An exposed β-strand poses a mixed chemical problem: its backbone offers hydrogen bonds, while its hydrophobic and charged side chains call for different partners. The site here, on DNA polymerase subunit beta from the TACK group, centres on such a strand, with helices nearby. All structures and binding effects described are computed rather than measured.

Target sequence: MLKEWRAWVSRIARVVGELVPSPEVYVIGSVVRGDYVGGNDVDILIVSKHVPEDLRGRGVVKALIEERANLPYYHPFEIHVLRPEEVEYYIRRAGSAVIRVK

Starting nanobody: DVQLVESGGGLVQPGGSLRLSCAASGRTFSTLLMGWFRQAPGKEREFIGAIDPDGDLEYYALSEYGRFTISRDNSKNTLYLQMNSLRPEDTAVYYCAASRGSRYGPPSEYDYWGQGTLVTVSS

The binder's Asp56, Glu58, Tyr60 and Leu62 pair backbone to backbone with target Lys102, Arg100, Val98 and Ser96, respectively. Each variant edits the running best, initially this design.

## Variant 1: G55I and Y59W

G55I and Y59W, applied to this binder, yield a far looser predicted binder. In the original CDR2, Gly55 grazes target Lys102 and Tyr59 rests on target Ile99. The variant has no reliable pose. Added bulk may be responsible, but neither edit can be singled out, and both are dropped.

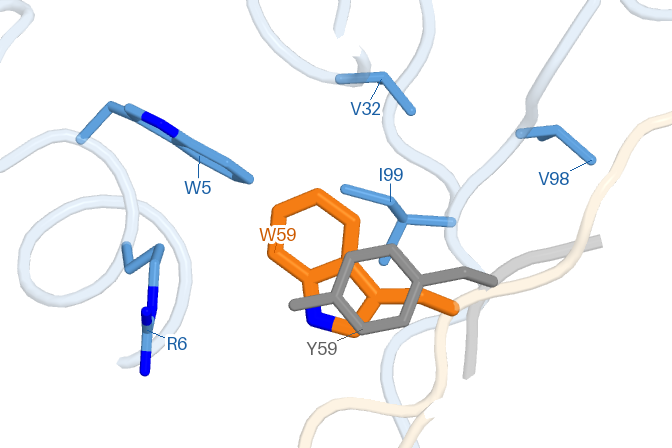
Y59W, with the old side chain gray and the new one orange, among target Trp5, Arg6 and Ile99 in blue. These views use one predicted model apiece and draw its polar contacts as dashes; only those that persist from model to model count as bonds in the text.

## Variant 2: D56T

In the modelled complex, D56T is an affinity-enhancing change and becomes the running best. Both residues at this CDR2 position make the same backbone hydrogen bond with target Lys102, so the contacts do not explain the gain. Threonine may be less costly to desolvate than a carboxylate.

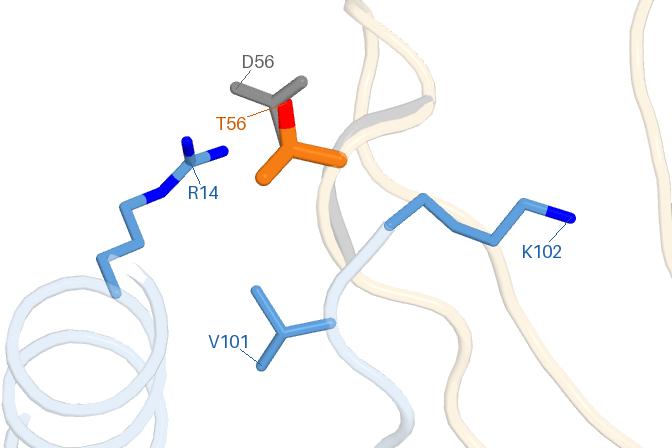
D56T near target Arg14, Val101 and Lys102, with the old binder laid onto the new pose.

## Variant 3: Y104W

Versus the running best, Y104W is predicted to bind about equally well. In CDR3, Tyr104 only brushes target Ala97, whereas tryptophan meets target Trp5, Arg6, Val9 and Ile99 and hydrogen-bonds to Arg6 through its backbone. The pose shifts, however: binder Leu57 leaves target Ile99 and Val101, which binder Phe47 and Tyr59 pick up. Gains and losses seem to cancel, and the running best stands.

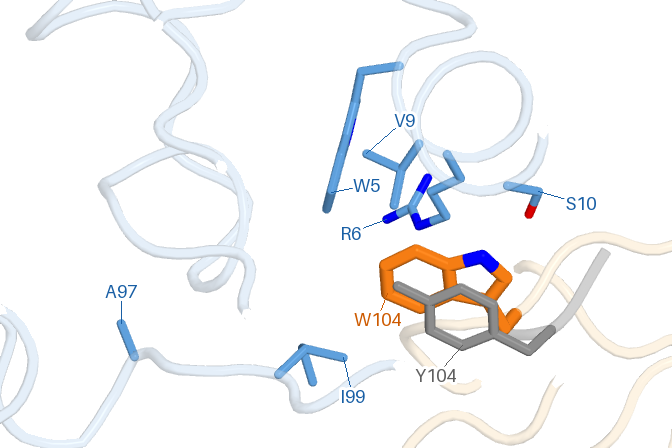
Y104W beside target Trp5, Arg6, Val9 and Ile99.

## Variant 4: T56E and L57V

Applying T56E and L57V yields a much looser binder in the model, with no dependable pose, and neither is kept. Glutamate restores negative charge at binder position 56, while valine shortens the side chain covering target Ile99 and Val101. Either could be at fault.

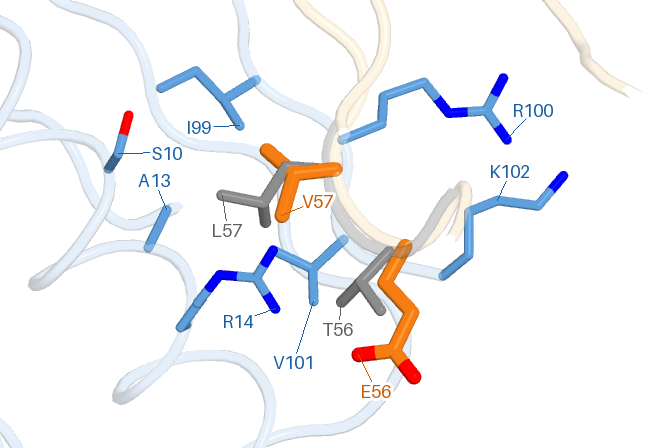
L57V and T56E, laid onto the earlier pose, near target Ile99, Val101 and Lys102.

## Variant 5: T56E and Y59H

For the complex, T56E with Y59H is predicted to be strongly affinity-reducing and is discarded. Binder Thr56 pairs with target Lys102 and binder Tyr59 lies against Ile99, but the variant cannot be placed confidently. The smaller, more polar histidine may cover isoleucine poorly, though the glutamate confounds that reading.

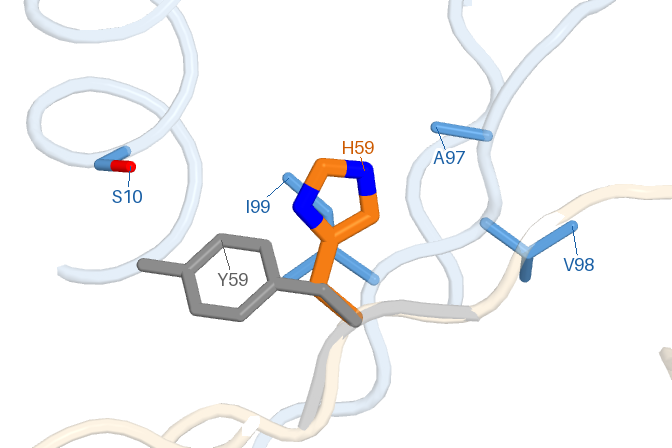
Y59H, laid onto the earlier pose, near target Val98 and Ile99.

## Variant 6: Y59H and P106E

Versus the running best, Y59H with P106E is expected to bind far worse and is set aside. No convincing pose emerges. Since Pro106 in CDR3 has no stable target contact, suspicion falls on replacing the tyrosine over target Ile99, but losing proline could also reshape the loop.

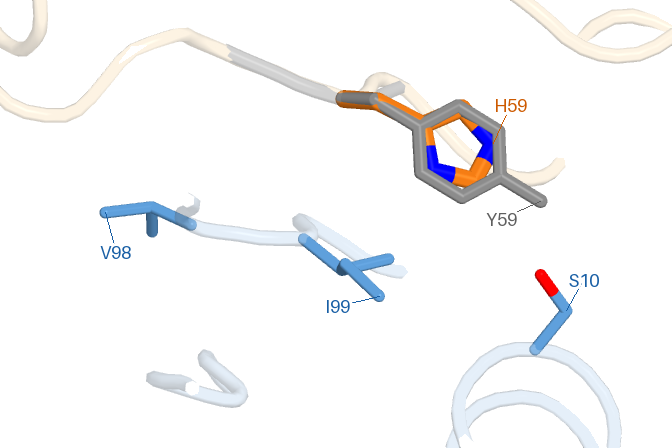
Y59H, laid onto the earlier pose, beside target Ser10, Val98 and Ile99.

## Variant 7: L57D

L57D yields a far looser predicted binder, without a trustworthy pose, so leucine stays. This single edit isolates position 57. Leucine suits the hydrocarbon surface of target Ile99 and Val101, whereas aspartate would presumably have to shed water there with little compensation.

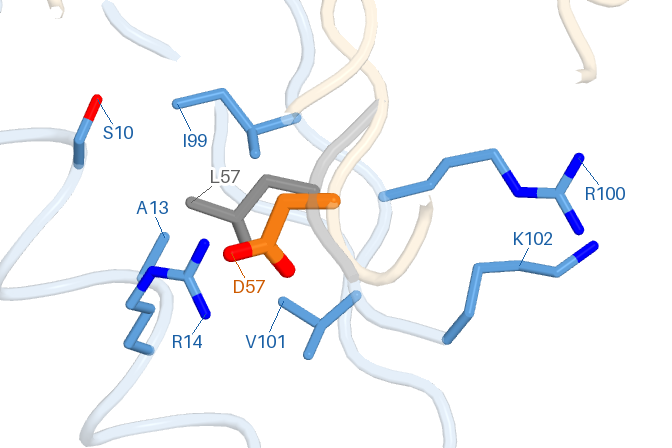
L57D, laid onto the earlier pose, by target Ile99 and Val101.

## Variant 8: T56L and P106L

In the computed complex, T56L with P106L enhances affinity, and both edits carry forward. Binder Leu56 retains the backbone bond with target Lys102, and binder Leu106, like the proline, makes no lasting target contact. These contacts reveal neither the reason for the gain nor which edit supplies it.

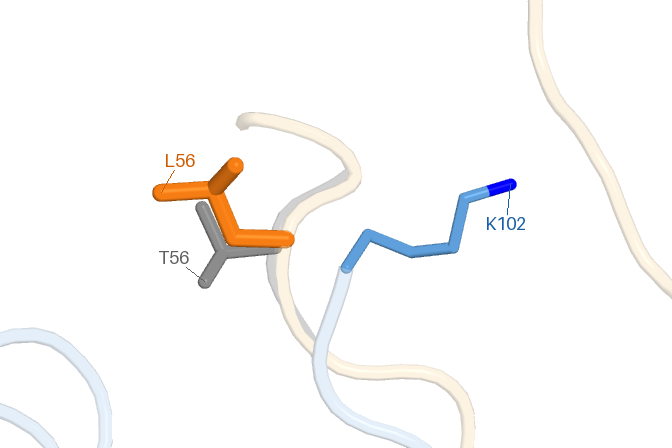
T56L beside target Lys102, with the old binder laid onto the new pose.

## Variant 9: E58T

Versus the new running best, E58T is predicted to bind far worse and is dropped. Glu58 in CDR2 pairs with the backbone of target Arg100, lies along target Lys102 and forms a salt bridge with it. Threonine lacks both the reach and the charge, which may be why no reliable pose remains.

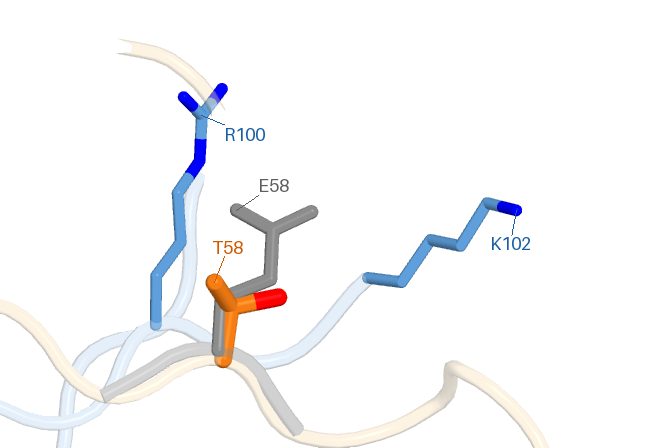
E58T beside target Arg100 and Lys102.

## Variant 10: S102R and Y104W

S102R and Y104W together yield a tighter predicted binder, the new running best. Binder Arg102 keeps serine's backbone hydrogen bond to target Arg6 and adds packing against it, despite their like charges. Binder Tyr104, by now against target Val32, hydrogen-bonds to its backbone; tryptophan gives up that bond but covers both Val32 and Ala97. Broader CDR3 packing may help, though Y104W alone was about neutral in an earlier design and the credit cannot be divided.

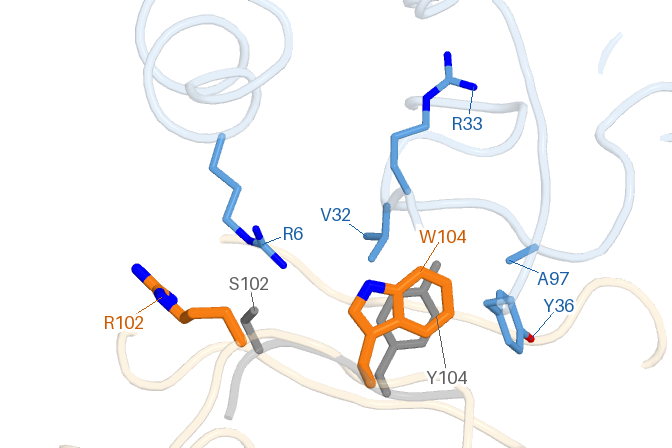
Y104W and S102R among target Arg6, Val32 and Ala97.

## Variant 11: Y59W and R102E

For the complex, Y59W with R102E sharply reduces predicted affinity and is not kept. Binder Trp59 still touches target Ile99 but loses tyrosine's hydrogen bond to target Arg6. Binder Glu102 scarcely reaches Arg6, despite its complementary charge. Both edits loosen the hold on that arginine, a plausible cause.

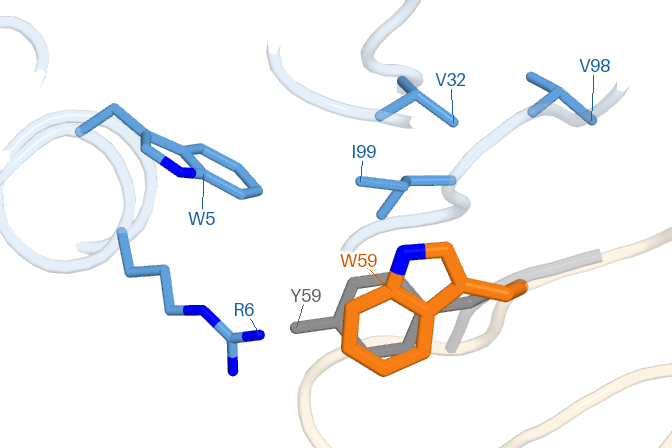
Y59W near target Trp5, Arg6 and Ile99.

## Variant 12: E58K

Versus the running best, E58K binds far worse in the model, giving no credible pose, so glutamate stays. Lysine would turn the salt bridge with target Lys102 into a repulsion. Together with E58T, this suggests that backbone pairing alone is insufficient here.

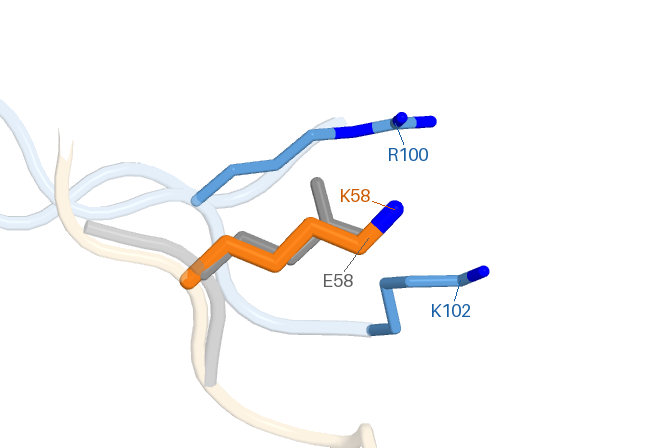
E58K, laid onto the earlier pose, near target Arg100 and Lys102.

## Variant 13: D52S and L57I

Applied together, D52S and L57I yield a much looser computed binder and are discarded. Serine forfeits the salt bridge from CDR2's Asp52 to target Arg6. Binder Leu57 now nestles among target Trp5, Arg6, Ile99 and Val101, whereas isoleucine, branching closer to the backbone, retains only Arg6. Either loss could matter.

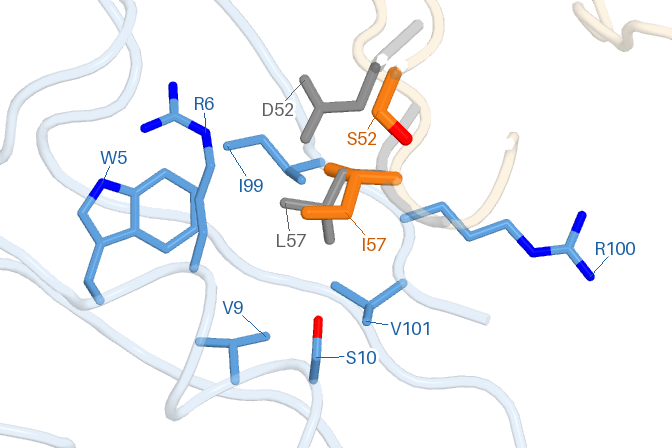
L57I and D52S among target Trp5, Arg6, Ile99 and Val101.

## Variant 14: L56E

In the modelled complex, L56E is an affinity-reducing change, so leucine remains. Glutamate preserves the backbone bond with target Lys102 and even adds a hydrogen bond to target Ser10, leaving the loss unexplained by contacts. As with D56T, the comparison suggests that a carboxylate is unwelcome at this position.

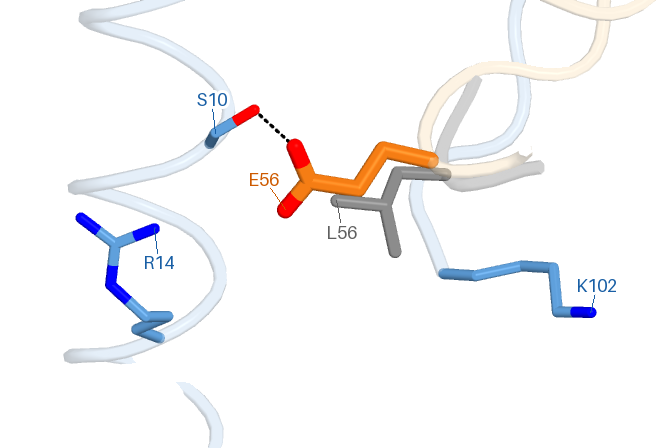
L56E near target Ser10, Arg14 and Lys102.

## Variant 15: L57V and R103Q

Versus the running best, L57V with R103Q is expected to bind far worse and is dropped. The pose shifts, with binder Val57 meeting target Arg14 instead of the hydrophobic patch. In CDR3, Gln103 touches target Arg6, where arginine had no consistent contact. Binder Asp52 and Tyr59 trade their bonds to Arg6 for target Arg14 and Ser10, apparently a poor exchange.

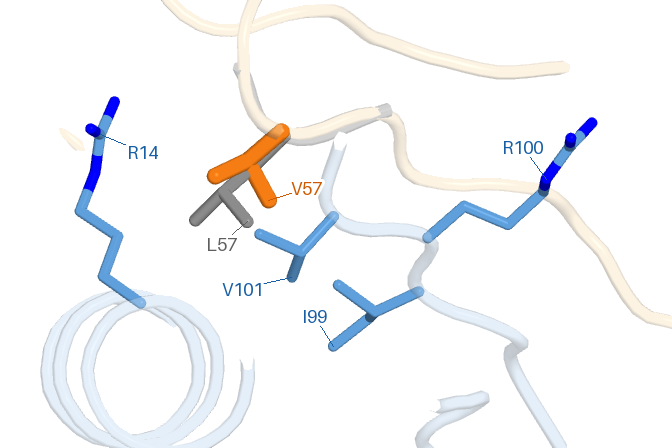
L57V near target Arg14, Ile99 and Val101, with the old binder laid onto the new pose.

## Variant 16: L57I and G105L

L57I and G105L yield a far looser predicted binder, and neither carries forward. In a different pose, binder Ile57 leaves leucine's patch for target Ala13 and Arg14. Leu105 in CDR3 reaches target Trp5 and Val32, where glycine had no regular partner. Either edit might drive the rearrangement.

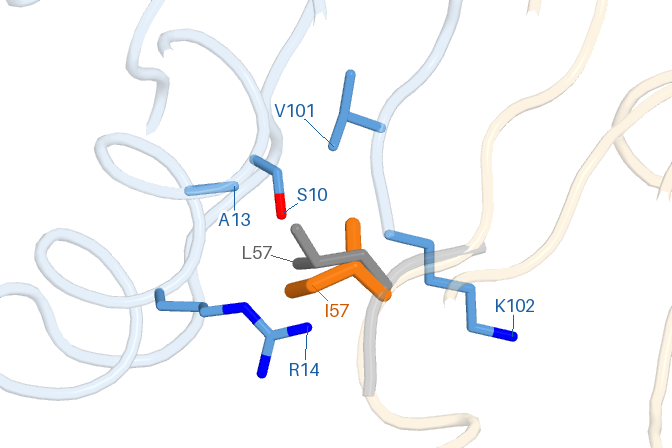
L57I near target Ala13 and Arg14, with the old binder laid onto the new pose.

## The resulting design

The overall best is variant 10, carrying D56L, S102R, Y104W and P106L relative to the start. It is predicted to bind far better than the starting design, with moderate confidence in its interface.

Final sequence: DVQLVESGGGLVQPGGSLRLSCAASGRTFSTLLMGWFRQAPGKEREFIGAIDPDGLLEYYALSEYGRFTISRDNSKNTLYLQMNSLRPEDTAVYYCAASRGRRWGLPSEYDYWGQGTLVTVSS

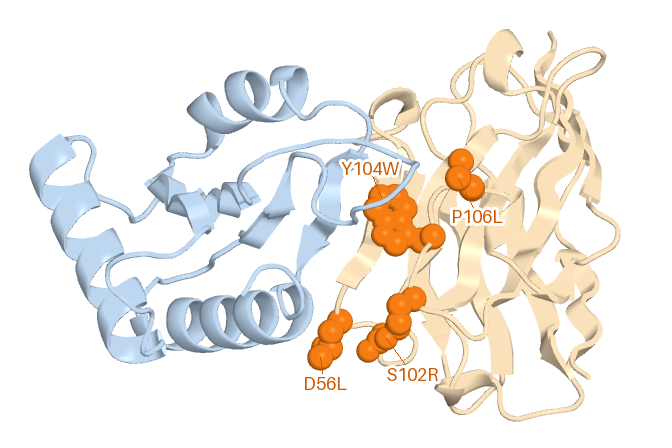
The final complex, with the target pale blue, the binder pale orange and side chains that differ from the start as orange spheres.

The predictions favor a binder that pairs with the target strand through the backbones of positions 56, 58, 60 and 62. The clearest side-chain preferences are binder Leu57, over target Ile99 and Val101, and binder Glu58, opposite target Lys102. Position 56 does better uncharged.

Around this core, the favored binder engages target Arg6 with Asp52, Tyr59 and Arg102, and covers target Val32 and Ala97 with Trp104, although support for these comes from paired edits. Framework Leu62 and Tyr65 cover target Ile91 but are untested.

The predictions argue against acids at binder positions 56 and 57 and against removing or reversing the charge at 58. More tentatively, they disfavor β-branched residues at 57 and histidine or tryptophan at 59.